# Shaping a minibinder against a DUF427 protein

The target was a DUF427 domain-containing protein, or possibly one domain of it. Its binding site combined strands and loops. It included His5 near the N-terminus, a stretch from Glu36 to Arg42, another from Thr62 to Phe66, and the aromatic residues Tyr72, Trp83, Tyr85 and Tyr102.

Target sequence: MAEGHTITIEHGTQRVRVVHGGQVLAESDHPLILRETGCPVRYYLPAEDVRLELLTPSDTHTYCPFKGTASYWSLPDAADLVWAYPEPKPDVAEIKDHLCFYEVEVL

The starting design, a 76-residue minibinder: MKTFSITKEEAEKIAEEYGLELEEFEHDGYVVLELLNKDGMAIIFSVKVGSSETFDTINHPDQRHKSLDEALKKLR

All structures and outcomes here were computed, not measured. Each design was made by mutating the working design, the best one so far, and was compared with it.

## Design 1: D28E/D62E

The D28E/D62E change was predicted to be roughly neutral for binding. Both mutations lengthened an acidic loop residue while keeping its charge. Binder Asp28 had formed a salt bridge with target Lys89, and binder Asp62 with target Arg42, close to the like-charged target Glu36. The variant could not be placed reliably, so whether the glutamates kept those pairings was unknown. The starting design was retained.

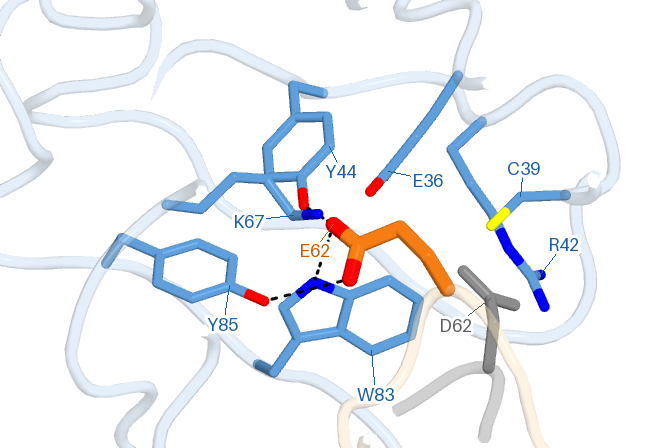
D62E near target Glu36, Cys39 and Arg42, with the old side chain in gray, the new one in orange and target residues in blue. Throughout, dashed lines are the polar contacts of just the one model drawn; the text counts only contacts that most of the models share.

## Design 2: D28G/E34G

Our model estimated that D28G/E34G diminished binding. Glycine removed the side chains behind the binder's salt bridge to target Lys89 and its hydrogen bond to target His5. At position 34, it may also have loosened the binder's third strand. Either could explain the decline, but the modelled complex was uncertain. Neither mutation was kept.

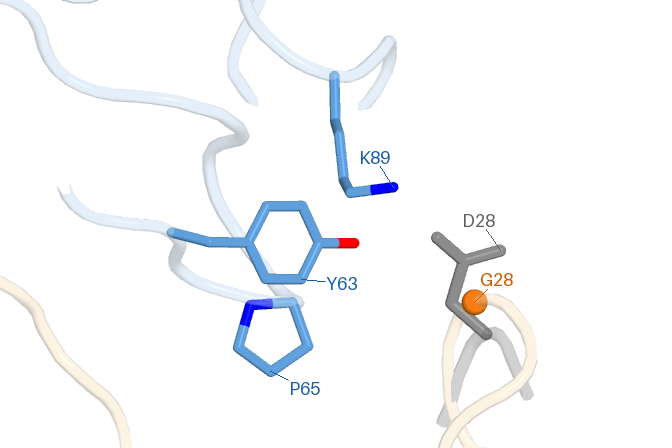
D28G with target Tyr63, Pro65 and Lys89.

## Design 3: I44K/H60S

I44K/H60S was likely, relative to the working design, to be beneficial for binding. On the binder's fourth strand, Ile44 had only grazed target His5 and Thr37. Lys44 lay against target His5 and Gly38, formed a salt bridge with Glu36 and hydrogen-bonded to the Thr37 backbone. Lysine suited this spot chemically, with a long hydrocarbon stem and a positive tip.

In the binder's loop, Ser60 gave up the histidine's hydrogen bonds to target Glu36 and Lys67 and made only light contact. Neighbouring Pro61 gained packing against target Ala70 and Tyr85 while losing it against Tyr102, so the smaller residue may have let the loop resettle. The two contributions could not be separated, and the pair entered the working design together.

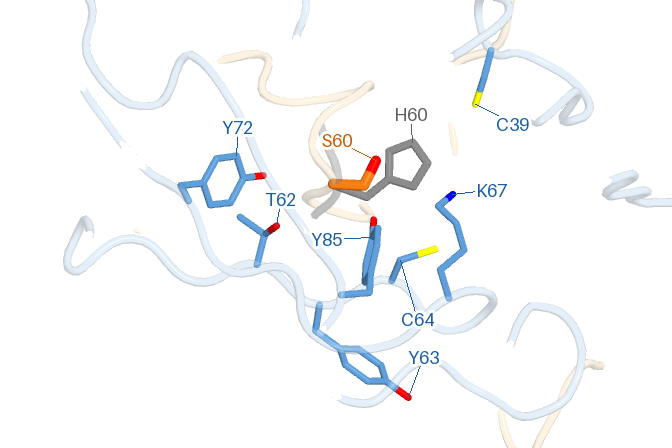
H60S among target Thr62, Cys64, Lys67, Tyr72 and Tyr85.

## Design 4: K44N/S60H

The predicted interaction between the target and the K44N/S60H variant suffered. At binder position 44, short, neutral asparagine could not reproduce the lysine's salt bridge to target Glu36, while histidine returned bulk to position 60. With no dependable model of the complex, either remained a possible cause. Lys44 and Ser60 stayed.

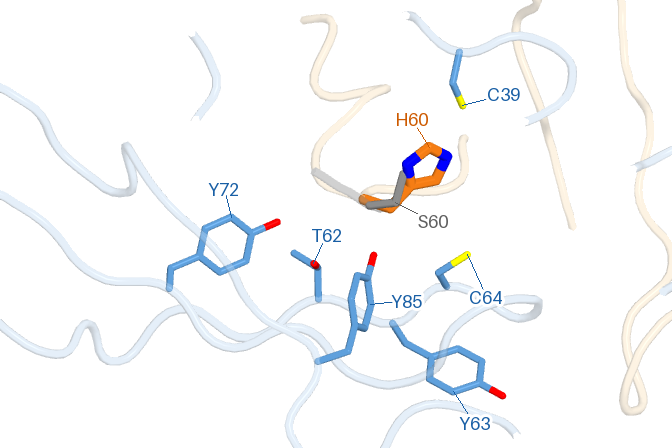
S60H beside target Thr62, Cys64, Tyr72 and Tyr85.

## Design 5: D28Y/P61V

D28Y/P61V rendered the binder much less sticky toward the target in the prediction. Binder Pro61 had nestled among target Ala70, Tyr72, Trp83 and Tyr85, with its backbone hydrogen-bonded to Tyr102. Proline stacks well against aromatic rings and stiffens a loop, and valine may have done neither job as well. However, Tyr28 also removed the charge that had paired with target Lys89, and the variant's placement was doubtful. It was discarded.

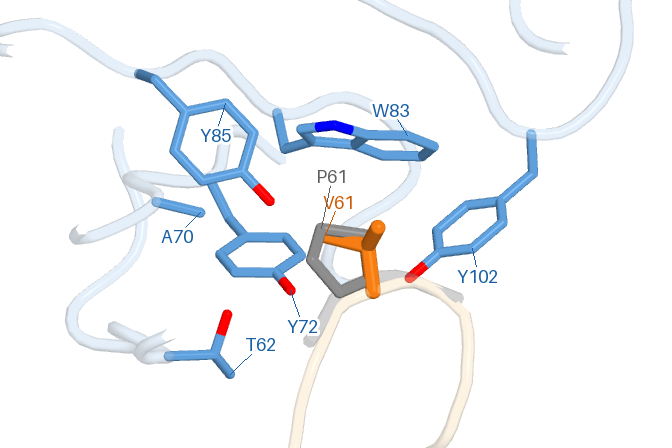
P61V with target Ala70, Tyr72, Trp83, Tyr85 and Tyr102.

## Design 6: K44R/S60Y

The K44R/S60Y change was predicted to hurt binding. Arginine kept the positive charge at binder position 44, but its broad tip may have fitted less well beside target Glu36 and Thr37. Tyrosine could also have crowded the space Ser60 occupied near target Cys64 and Tyr72. No reliable structure emerged to test either idea, and the working design stood.

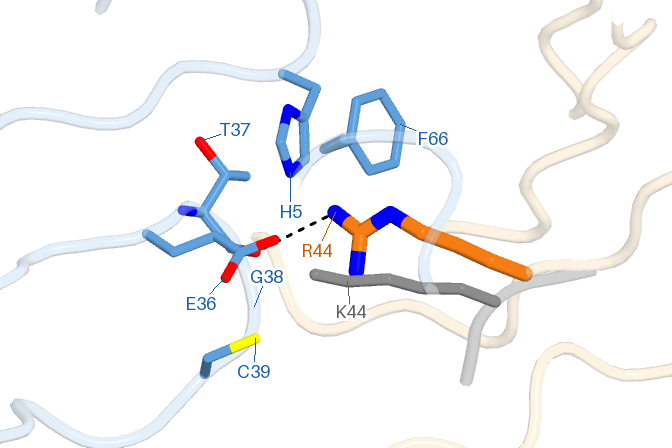
K44R near target His5, Glu36, Thr37 and Gly38.

## Design 7: E23K/Y30F

Our model estimated that E23K/Y30F did not appreciably change binding. On the binder's second strand, Glu23 had brushed target Gly4, and Lys23 hydrogen-bonded to that residue's backbone. On the third strand, Tyr30 had lightly touched target Tyr63 and Pro65, whereas Phe30 sat more firmly against Tyr63. Binder His27 also gained a hydrogen bond to the target Pro65 backbone. These additions brought no net predicted benefit, perhaps because exposed hydrogen bonds compete with water. The mutations were not adopted.

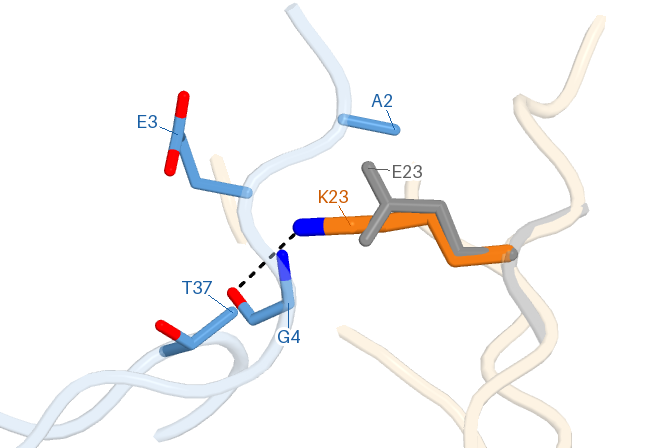
E23K beside target Ala2, Glu3, Gly4 and Thr37.

## Design 8: R64G

R64G was likely detrimental to binding, by the model's estimate. Binder Arg64, in a loop, had rested against target Tyr72 and formed a salt bridge with Asp80. Glycine made no lasting contact. Elsewhere, binder Met41 lost its packing with target Cys39 and Pro40, and binder Phe25 with target His5. New contacts with target Cys64 and Pro65 did not compensate. As a lone mutation, this gave direct support for keeping the arginine, probably for both its reach and its charge.

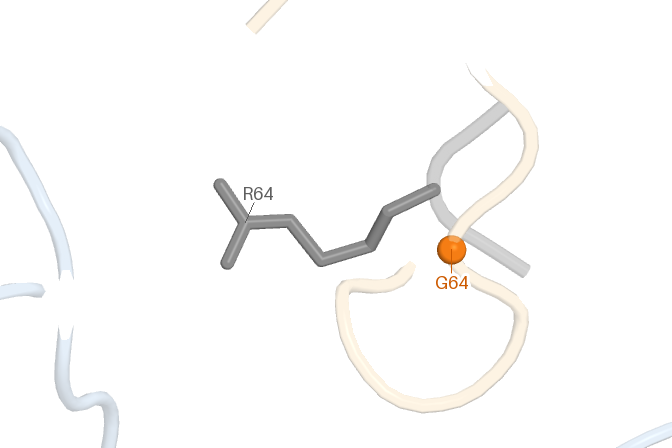
R64G, with the old binder superimposed on the new pose and no target residue close enough to be drawn.

## Design 9: E34R/K44D

The modelled interaction between the target and the E34R/K44D variant suffered badly. Both mutations reversed a charge. Asp44 put an acid where the binder's lysine had paired with target Glu36, plausibly turning attraction into repulsion. Arg34 replaced the glutamate that had hydrogen-bonded to target His5. The binding geometry was too uncertain to confirm either explanation, and the pair was dropped.

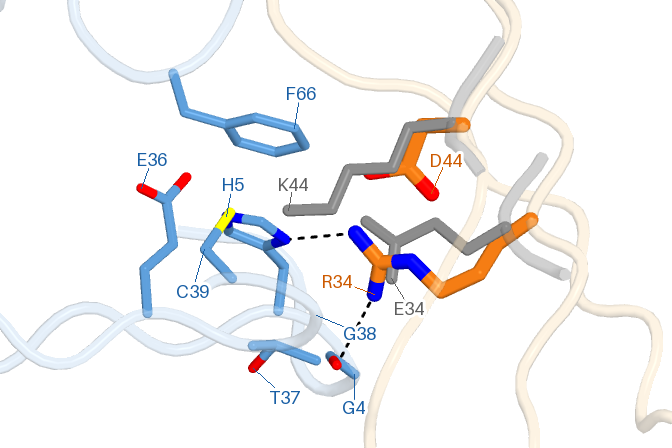
E34R/K44D with target His5, Glu36, Thr37, Gly38 and Phe66.

## Design 10: F25T/M41F

F25T/M41F was predicted to leave the binder less sticky toward the target. On the binder's second strand, Phe25 had pressed against target His5 and Phe66, which the smaller threonine only skimmed. On the fourth strand, flexible Met41 had followed target Gly38, Cys39 and Pro40, whereas rigid Phe41 retained only Pro40. Binder Asn59 also lost its backbone hydrogen bond with target Tyr63. Poorer fit at either position could have contributed, and neither mutation was carried forward.

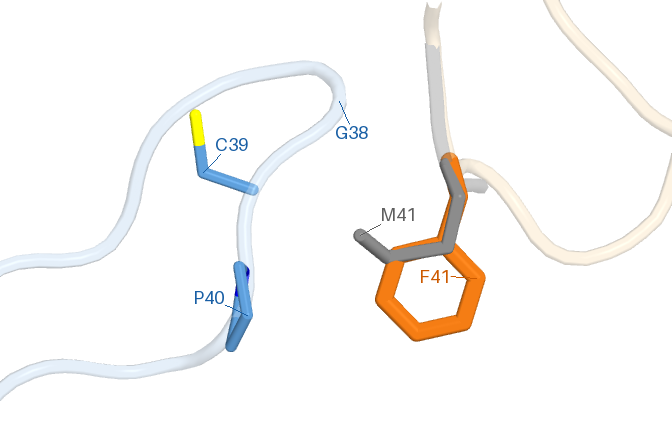
M41F beside target Gly38, Cys39 and Pro40.

## Design 11: A42Q/N59I

The A42Q/N59I change was predicted to hurt binding severely. Both binder residues had made backbone-to-backbone hydrogen bonds, Ala42 from the fourth strand with target Gly38, and Asn59 from a loop with target Tyr63. Such bonds demand a close approach and the right backbone shape. Glutamine may have been too bulky, or branched isoleucine may have distorted the loop. The model offered no trustworthy arrangement, and the variant was set aside.

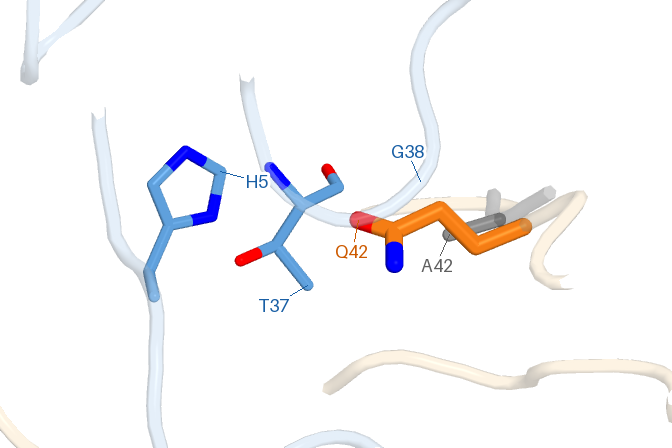
A42Q near target His5, Thr37 and Gly38.

## Design 12: H27F/V32I

Our model estimated that H27F/V32I boosted binding. Binder His27 and Val32, on the second and third strands, had each contacted target Phe66. Phe27 and Ile32 kept that contact, and both also reached target Pro65. These target side chains are nonpolar, so covering them with slightly larger, hydrophobic partners probably accounted for the gain. Both mutations joined the working design, with the credit undivided.

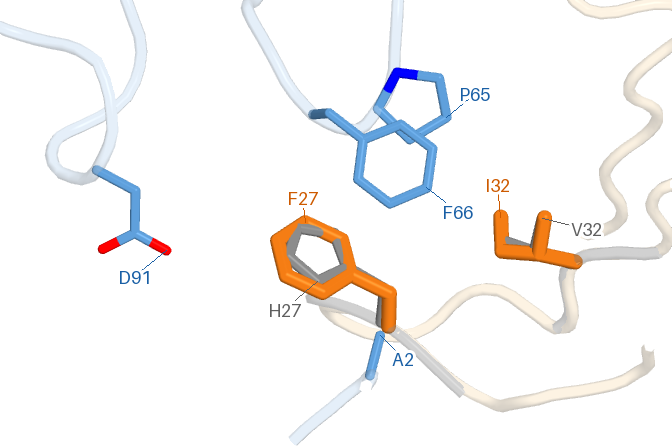
H27F/V32I with target Pro65, Phe66 and Asp91.

## Design 13: E34M/I43L

E34M/I43L was predicted to be beneficial for binding relative to the working design. Binder Met34 exchanged the glutamate's hydrogen bond to target His5 for packing against it. Binder Lys44 now hydrogen-bonded to that histidine, though it lost packing with target His5 and Gly38, as did binder Ile32 with target Pro65. Methionine may have covered the histidine without the cost of partly burying an acid.

Position 43, on the binder's fourth strand, made no persistent target contact as either isoleucine or leucine, but an effect through the binder's own fold remained possible. Both mutations were kept.

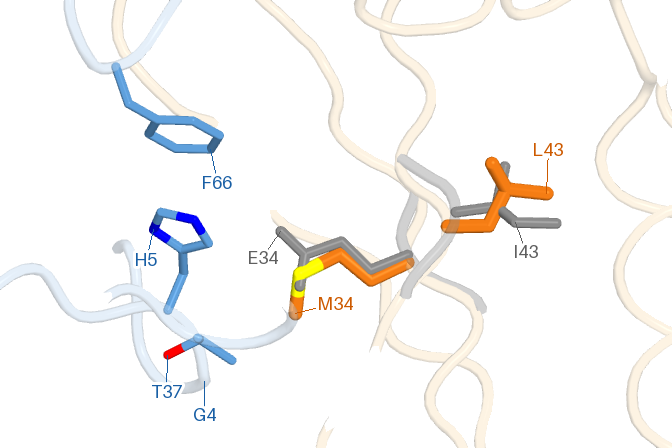
E34M/I43L with target Gly4, His5, Thr37 and Phe66.

## Design 14: I32L/A42P

The computed interaction between the target and the I32L/A42P variant suffered greatly. Proline has no backbone NH and fits poorly within strands, so it could have disrupted the pairing of binder position 42 with target Gly38. Leu32 also changed the shape of a binder side chain facing target Phe66. The complex could not be modelled with confidence, leaving proline a suspect rather than an established cause. The working design was unchanged.

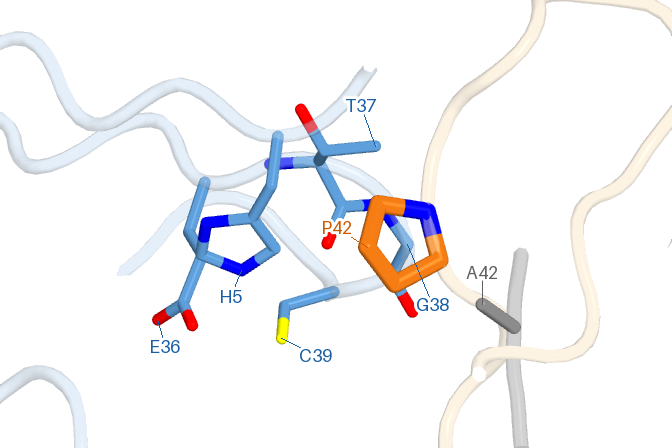
A42P near target Glu36, Thr37, Gly38 and Cys39, with the variant superimposed on the earlier design's pose.

## Design 15: E23K

E23K made the binder no more or less sticky toward the target, as far as the prediction could tell. Both glutamate and lysine merely brushed target Gly4, and the hydrogen bond of Design 7 did not recur. Indifference to a charge reversal suggested that binder position 23 was peripheral. Glu23 stayed.

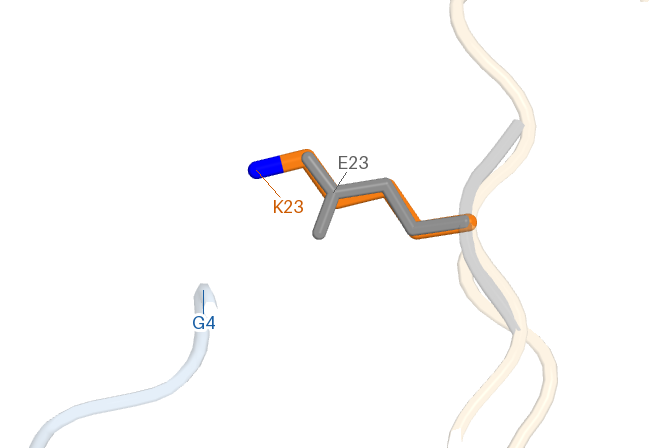
E23K beside target Gly4.

## Design 16: F27H/S60H

The F27H/S60H change was expected to hurt binding. It restored the binder's original histidines. His27 still lay against target Pro65 and Phe66 and added a hydrogen bond to the Pro65 backbone. His60 made only faint contacts, without its earlier hydrogen bonds, and binder Ile58 lost its packing with target Cys64. The decline fitted a preference for a nonpolar ring at 27, a small residue at 60, or both. Phe27 and Ser60 remained.

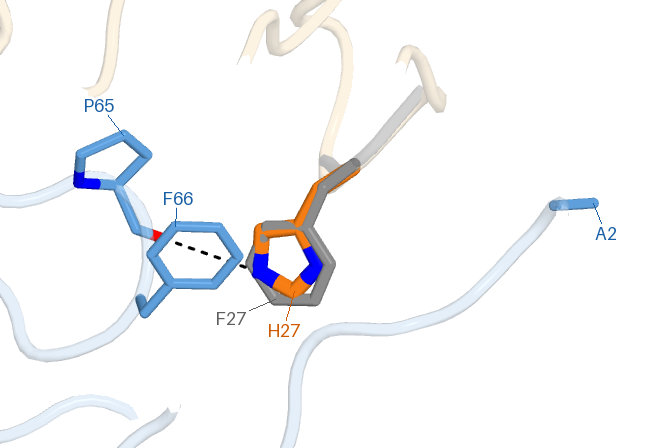
F27H with target Ala2, Pro65 and Phe66.

## Design 17: T57V

Our model estimated that T57V boosted binding. On the binder's fifth strand, valine replaced the threonine hydroxyl with a methyl group. Neither residue made sustained contact with the target, although binder Ile32 regained its packing against target Pro65. Direct contacts did not explain the gain, but valine may have steadied the strand leading into the binding loop. The mutation was adopted.

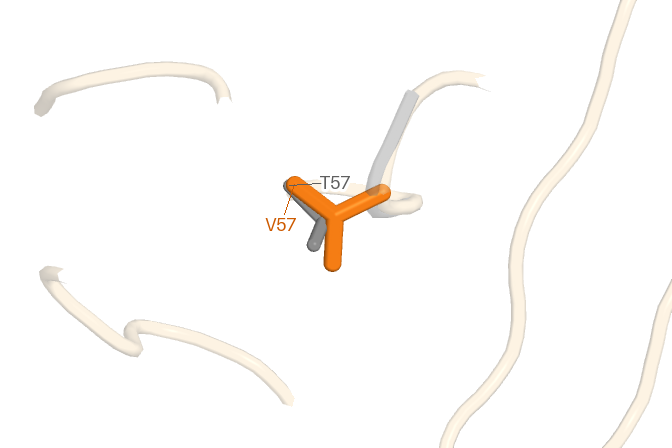
T57V, with no target residue close enough to be drawn.

## The resulting design

Design 17 was the best overall, carrying H27F/V32I/E34M/I43L/I44K/T57V/H60S. It was predicted to bind far better than the starting design, and its interface was modelled with confidence.

Final sequence: MKTFSITKEEAEKIAEEYGLELEEFEFDGYVILMLLNKDGMALKFSVKVGSSETFDVINSPDQRHKSLDEALKKLR

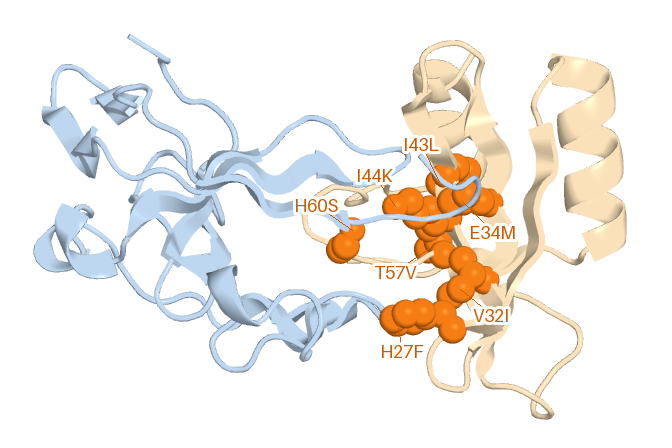
The whole final complex, with the target in pale blue, the binder in pale orange and side chains that differ from the start as orange spheres.

## What this target wanted from a binder

The predictions favored hydrophobic cover over target His5, Pro65 and Phe66, supplied by binder Phe25, Phe27, Ile32, Met34 and Ile58, with Tyr30 alongside target Tyr63. Along target Gly38 to Pro40, they favored close backbone pairing through binder Gly40 and small Ala42, with flexible Met41 between them. At the target's Tyr72, Trp83 and Tyr85 cluster, they favored binder Pro61 preceded by a small residue such as Ser60. Valine at 57 helped the prediction without lasting target contact.

Complementary charges completed the modelled interface. Binder Lys44 paired with target Glu36 and binder Arg64 with target Asp80, while binder Asp28 and Asp62 met target Lys89 and Arg42.

The predictions disfavored stripping binder position 64 to glycine. More tentatively, because these mutations came in pairs, they argued against shrinking Phe25, stiffening Met41, replacing Asn59 or Pro61, enlarging Ser60, putting glutamine or proline at 42, and exchanging Lys44, especially for an acid.